Side-chain changes in a minibinder against a DUF427 domain-containing protein

A tryptophan on a strand near the C-terminus marked the binding site on the target, a DUF427 domain-containing protein from Hyphomicrobiales. Around its broad aromatic ring lay a surface of strands and loops, which was met by a minibinder of 83 residues. All structures described here were models, and every effect on binding was a prediction drawn from them, not a measurement.

Target sequence: MNAFAKIEVPPVEGAIRNPGNPHHFMVLKPVKGTVSIFRGEDLLARTTNALRLIEIGKTVYDPTLYIPAKDVVISLEEIDKNSQCPLKGQASYYEYEGEEIAWSYTEPYDFADGLKDHFSFWASKVWIEEGE

Starting binder sequence: GREEMEREVEELMARLKRLLAEIEAAEPNVPASLVSETLRVMNRLIYLLSKLGGPEHEALKERVLAINKEVGERYDNGPHREQ

Predicted starting complex, target first:
């Protein structure tokens, strides 16, 4: 049983909800300014079109950045790993220089289509700079 | 500048020591925000030490990388959030 099952689902503008649990939802917000992603001093991505994913479920999850695929400046190679999220869809995983570093929802649900053609990077493996 | 980066490294190393102590004290129920802050500090350090270069900064970077790998493997869940 979901801890939020007995609470009315509040109206949240832009909410994209898990149809199996409407208390589990996300909002995708455009990031103002430039996002740059580094591994060591290697630039991996730079964009003015990042999305910030804010997700609520059993807790308020730390926001994640999603980077348009066209703004990734290195080659990411798909690895034999997938996962499923009831809110977002099916994710594929990617490596850079032999290290798993990123994922992408390559088969997002239709209501989560805003995630299509975006990558997110493992927080432990990159430095993220948000500027102007 | 280079001097500003070195000051920042010094400050972040002190902060990292404190954050790692907080993680140890919070185990087994480490807050996600504490993990995220610790990872951000370590990755900023790795970035700065890479730009500074030289044998002393490379040695320190290797120490931070080892800690970062251990913390990341234990606590960075990536996209795996809901159960």
């Amino acid at each position: 049983m979901n801890a939020f099952a007995k609470i009315e689902v509040p109206p949240v503008e832009g909410a994209i909800r898990n149809p199996g649990n409407p208390h589990h939802f996300m909002v995708l917000k455009p990031v103002k300014g430039t996002v740059s992603i580094f591994r060591g001093e290697d630039l991996l991505a730079r964009t003015t079109n990042a999305l910030r994913l804010i997700e609520i479920g059993k807790t308020v999850y730390d926001p994640t950045l999603y980077i348009p695929a066209k703004d990734v400046v290195i080659s990411l190679e798909e690895i034999d790993k997938n996962s499923q999220c009831p809110l977002k869809g099916q994710a594929s995983y990617y490596e850079y220089e032999g290290e798993e570093i990123a994922w992408s929802y390559t088969e997002p649900y239709d209501f989560a289509d805003g995630l299509k053609d975006h990558f997110s990077f493992w927080a432990s493996k990159v430095w993220i700079e948000e500027g102007e | 500048g280079r001097e500003e980066m070195e000051r920042e490294v010094e400050e972040l190393m002190a902060r990292l020591k404190r954050l790692l102590a907080e993680i140890e004290a919070a185990e087994p129920n480490v807050p996600a925000s504490l993990v995220s802050e610790t990872l951000r500090v370590m990755n900023r350090l790795i970035y700065l030490l890479s730009k500074l270069g030289g044998p002393e900064h490379e040695a320190l970077k290797e120490r931070v990388l080892a800690i970062n790998k251990e913390v990341g493997e234990r606590y960075d869940n990536g996209p795996h959030r809901e159960q």

In the starting model, the binder's second helix set Asn43, Arg44 and Tyr47 against that tryptophan, Trp127. The binder's Asn43, Asn68 and Asp76 formed hydrogen bonds to the backbone of the adjoining target loop, around Ser124. Beyond the third helix, the binder's C-terminal loop reached across the target's Trp122, Trp103, Tyr93 and Tyr61. Each step was made on the best design so far and compared with it.

The first step, R44Y, made the modelled interaction far weaker. Arg44, in the second helix, had rested against the target's Trp127, and with tyrosine the binder could not be placed reliably. A flexible, positively charged side chain may have suited the indole better than a rigid ring did.

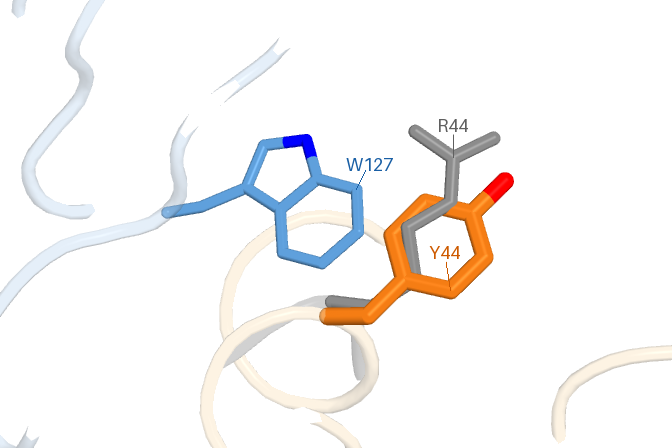
R44Y beside the target's Trp127, with the old side chain in gray, the new one in orange and the target in blue. The close-ups each come from a single predicted structure, whose polar contacts are dashed; the discussion ignores those that don't recur across predictions.

The combination L39A/R44H/P79A/E82P came out behind in the prediction. In the second helix, Ala39 kept the leucine's contact with the target's Ser124 but not with Ala123, while His44 still met Trp127. In the terminal loop, Ala79 made no lasting contact, and position 82 left the target's His24 and Tyr61 for Tyr93, Trp103 and Tyr105, partly taking over the old site of Pro79. The binder shifted, losing hydrogen bonds from Ser36 to the target's Asp62 and from Asn43 to the Ala123 backbone. No single change could be blamed.

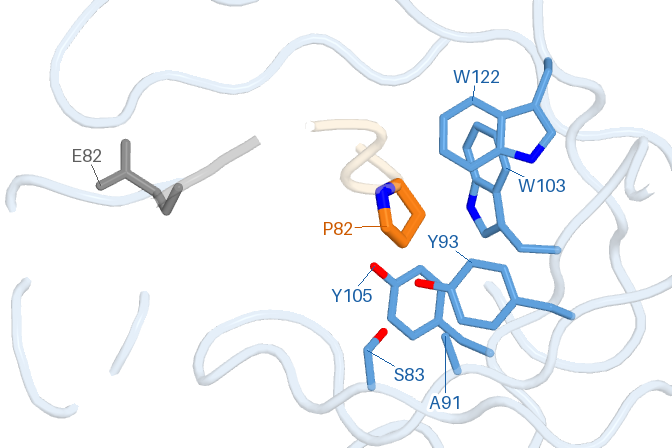
E82P with the target's Ser83, Ala91, Tyr93, Trp103, Tyr105 and Trp122, the old binder laid onto the new pose.

With E82K, predicted binding was much weaker. Glu82 in the terminal loop had lain against the target's His24, Gly57 and Tyr61, hydrogen bonding to Tyr61 and the backbone of Lys58. The lysine variant had no dependable placement, plausibly because lysine reversed the charge and could not accept hydrogen bonds as a carboxylate does.

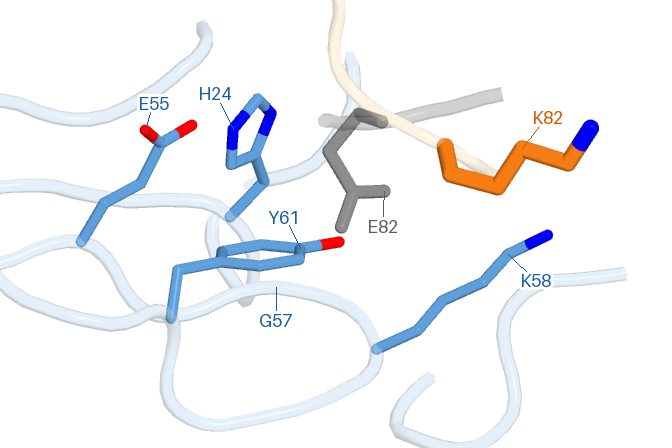
E82K laid onto the earlier pose, with the target's His24, Glu55, Gly57, Lys58 and Tyr61.

I46V was predicted to be strongly deleterious. Ile46, in the second helix, had only grazed the target's Gly40, yet shortening it by one carbon left the binder's position uncertain. So slight a contact did not explain the result.

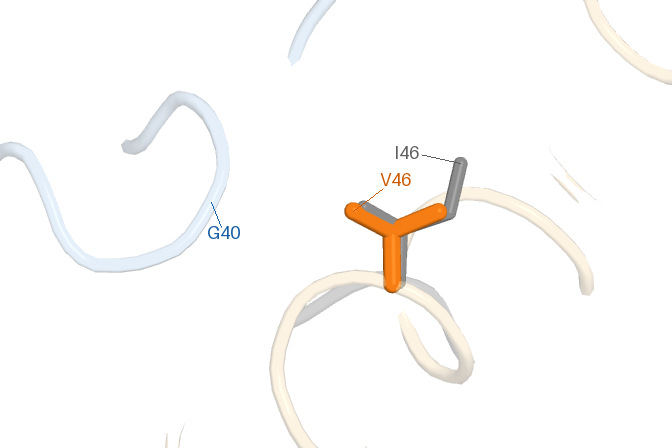
I46V beside the target's Gly40.

I46Q, at the same position, was predicted to bind far worse. A polar amide replaced the hydrocarbon near the target's Gly40, and no convincing complex emerged. Taken with valine, this suggested that both the size and the hydrophobicity of isoleucine mattered, perhaps for seating the helix.

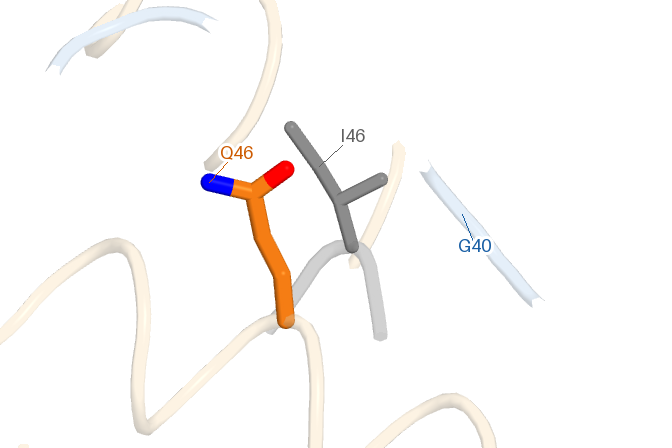
I46Q beside the target's Gly40.

E82Q weakened the modelled interaction. Glutamine merely brushed the target's Tyr61 and lacked the hydrogen bonds of the glutamate, while the binder's Gln83 took over the contact with His24. Since glutamine and glutamate are nearly alike in shape, the carboxylate itself seemed to hold this end of the loop in place.

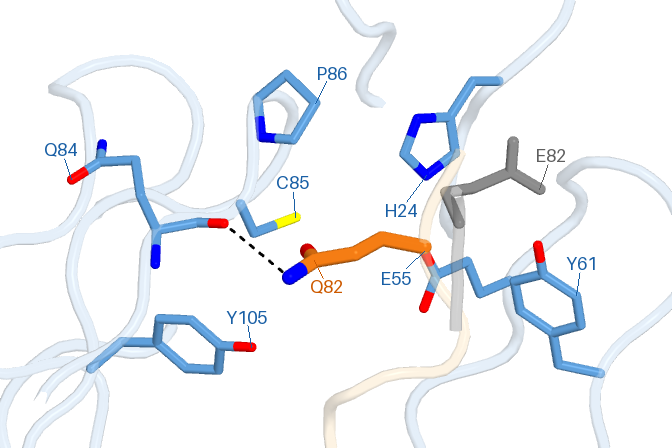
E82Q among the target's His24, Glu55, Tyr61, Gln84, Cys85, Pro86 and Tyr105.

The P79I variant came out far behind in the prediction. Pro79, in the terminal loop, had nestled among the target's Tyr93, Trp103 and Trp122, whereas isoleucine gave no trustworthy bound arrangement. Proline rings stack well on aromatic faces and also restrain the backbone, so hydrophobicity alone was probably not enough here.

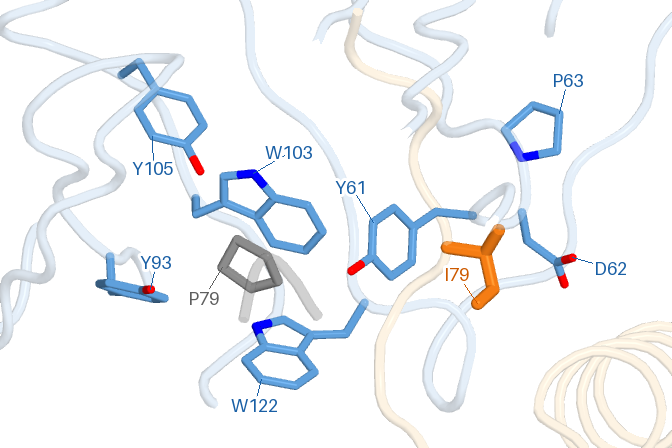
P79I laid onto the earlier pose, with target residues including Tyr93, Trp103, Tyr105 and Trp122.

N29D was predicted to be beneficial and was carried forward. Position 29 lay in the loop before the second helix, where neither asparagine nor aspartate made lasting contact with the target. The contacts therefore left the gain unexplained, although an aspartate near the start of a helix can stabilize it.

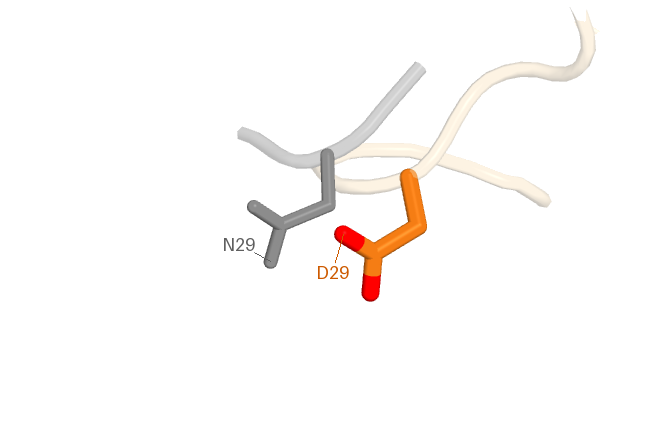
N29D, with no target residue close enough to be drawn.

Adding Q83D to the design carrying Asp29 made predicted binding weaker. The binder's terminal glutamine had lightly touched the target's Pro86, while aspartate found no regular partner, and the salt bridge from the binder's Arg81 to the target's Glu55 disappeared. An extra negative charge beside Glu82 and the chain's own terminal carboxylate may have disturbed the loop.

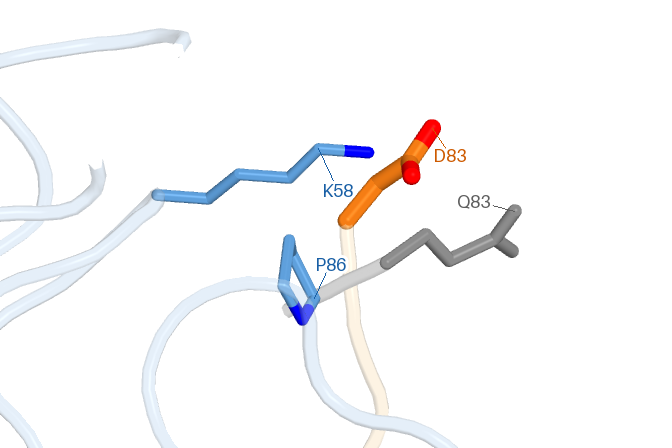
Q83D with the target's Lys58 and Pro86.

With N77P the modelled interaction got stronger, and this variant became the best design so far. Proline, like asparagine, only skimmed the target's Trp122, but contacts elsewhere were rearranged. The binder's His80 and Arg81 traded partners, so that His80 lay against the target's Tyr61 and Arg81 hydrogen bonded to Tyr93, giving up its salt bridge with Glu55. The binder's Arg40 also reached Trp127. Proline may have helped by stiffening the loop between Asp76 and Pro79.

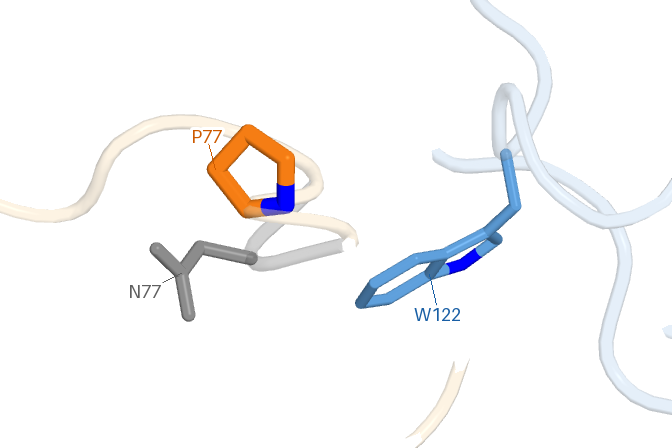
N77P beside the target's Trp122.

S50Y/D76H/P77L/E82S, made on the design with Asp29 and Pro77, was predicted to bind much worse. The binder's small Ser50 had fitted against the target's Gly40 and Glu41, and Asp76 had hydrogen bonded to Ala123 and Ser124. Pro77 had bordered Trp122, and Glu82 had bonded to Tyr61 despite the like charge of the target's Glu55 nearby. The variant could not be positioned with any certainty. Crowding, lost hydrogen bonds or a looser loop could each have contributed.

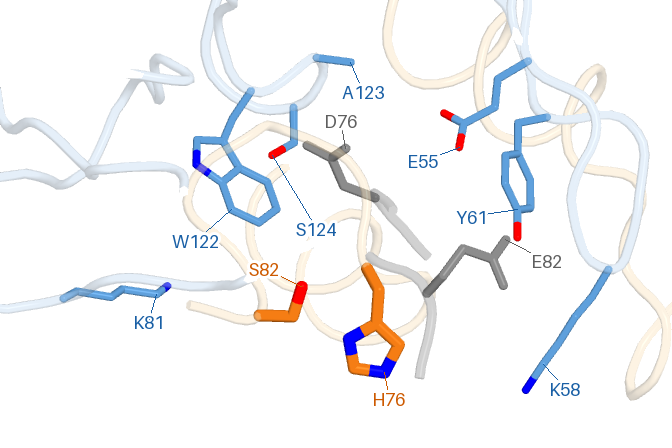
E82S and D76H laid onto the earlier pose, with target residues including Glu55, Tyr61, Trp122, Ala123 and Ser124.

Predicted binding was far weaker for A32V/G78Q/P79Q/R81H. Ala32 in the second helix had made glancing contact with the target's Asp62, as had Gly78 in the loop with Thr64, Trp103 and Trp122. Enlarging these small residues came together with the loss of Pro79 from the aromatic cluster and of Arg81, the partner of the target's Tyr93. No reliable complex resulted. The earlier P79I result made the proline a likely contributor, but this step did not isolate it.

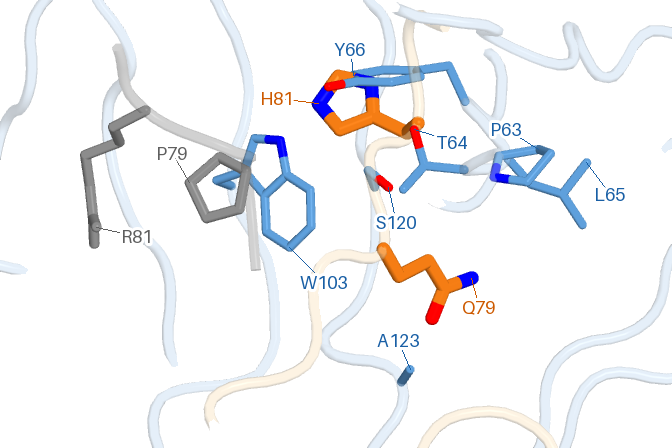
R81H and P79Q laid onto the earlier pose, with target residues including Pro63, Thr64, Tyr66, Trp103 and Ala123.

I46N came out far behind in the prediction. Asparagine stayed in marginal contact with the target's Gly40, as isoleucine had, but the binder lost hydrogen bonds from Asn43 to the Ser124 backbone and from Arg81 to Tyr93. Together with valine and glutamine, this pointed to an indirect role for Ile46, possibly in supporting its helical neighbors Asn43 and Tyr47.

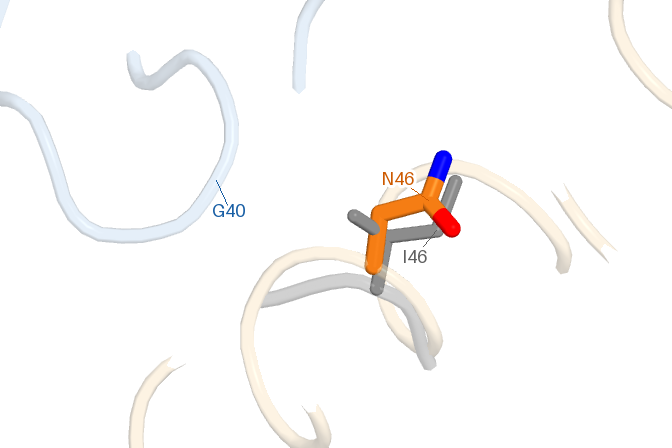
I46N beside the target's Gly40.

E56K was predicted to be neutral and was not kept. Neither side chain engaged the target from this position in the third helix, which may be why the charge reversal was tolerated. The binder's Arg81 lost its hydrogen bond to the target's Tyr93, and Glu82 its close packing with Tyr61, at no evident net cost.

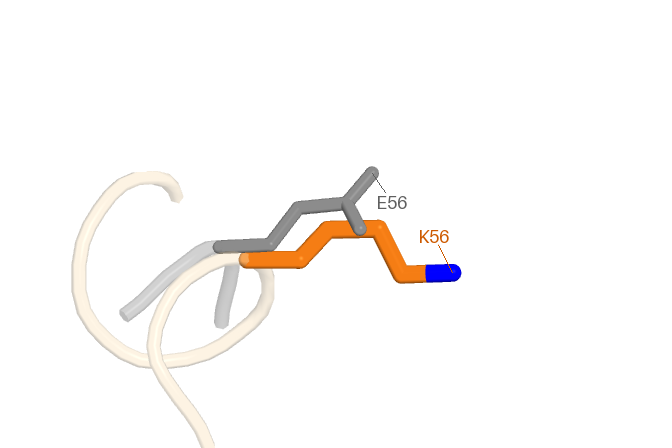
E56K, with no target residue near enough to be shown.

K17E/L65A/E73D/R74K was predicted to bind better, and all four changes were kept. Position 17 lay in the first helix and the others in the third, and none had a persistent contact with the target before or after. In the terminal loop, His80 replaced Arg81 as the hydrogen-bonding partner of the target's Tyr93. The contacts did not account for the gain, which might have reflected altered helix packing or overall charge and could not be assigned to any one change.

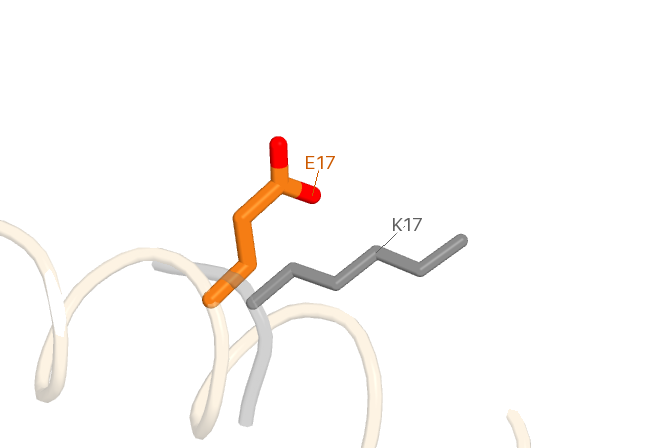
K17E, with no target residue close enough to be drawn.

On that design, N43D/S50Q/H80Q/R81L made the modelled interaction much weaker. The binder's Asn43 had hydrogen bonded to the backbone of the target's Ala123 and Ser124 while leaning on Val126 and Trp127. Ser50 had met the target's Gly40 and Glu41, His80 its Tyr93, and Arg81 its Tyr61. With all four replaced, the binding mode was undefined. Aspartate lacks the amide that can donate hydrogen bonds to backbone carbonyls, which offered one explanation, though its effect could not be separated from the others.

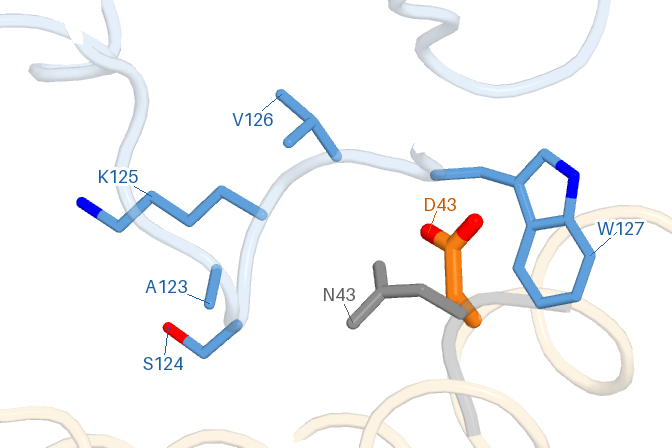
N43D with the target's Ala123, Ser124, Lys125, Val126 and Trp127.

Y47L was predicted to be strongly deleterious. Tyr47, in the second helix, had spanned the target's Phe38 and Trp127. Leucine kept Trp127 but met Glu41 in place of Phe38, and the binder's Ser50 lost touch with the target's Gly40. A new contact between Arg81 and the target's Glu55 did not compensate. The reach and flat face of an aromatic ring appeared to suit this patch better than a branched aliphatic group.

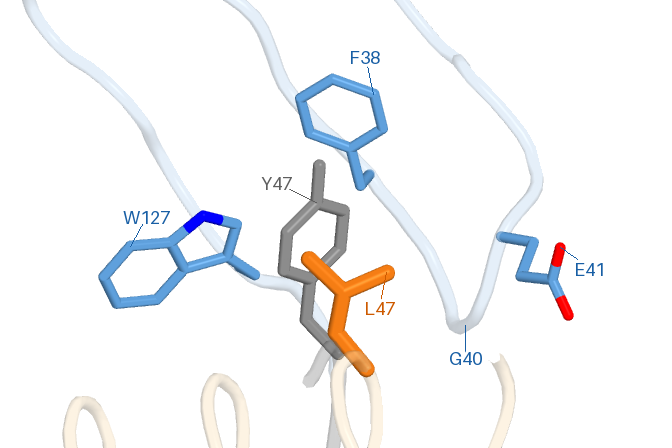
Y47L with the target's Phe38, Gly40, Glu41 and Trp127.

The best design overall carried K17E/N29D/L65A/E73D/R74K/N77P. It was predicted to bind far better than the starting design, and its interface was modelled with confidence.

Final binder sequence: GREEMEREVEELMARLERLLAEIEAAEPDVPASLVSETLRVMNRLIYLLSKLGGPEHEALKERVAAINKEVGDKYDPGPHREQ

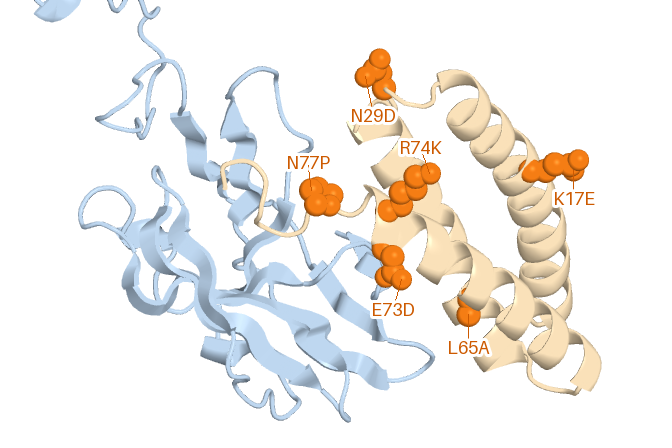
The whole final complex, with the target in pale blue, the binder in pale orange and the side chains that differ from the start as orange spheres.

Along the binder's second helix, the predictions favored an aromatic ring at position 47 to span the target's Phe38 and Trp127, arginine over tyrosine at 44, and isoleucine over smaller or polar residues at 46. The best model also retained Leu39 against the target's Ala123 and Ser124, small serines at 36 and 50, and the short polar side chains of Asn43, Asn68 and Asp76 bonded to the target backbone around Ser124. None of these six residues was changed alone, so their roles were inferred mainly from contacts.

In the terminal loop, the predictions favored proline at 79 against the target's Tyr93, Trp103 and Trp122, another proline at 77, and glutamate at 82 to hydrogen bond with Tyr61. The binder's His80 and Arg81 could exchange partners, and the salt bridge to the target's Glu55 appeared dispensable. The models argued against isoleucine at 79, lysine or glutamine at 82, and aspartate at 83. Overall, they favored preserving the side chains that met the target's aromatic rings and loop backbone, and seeking gains in the loops and helices that held them in place.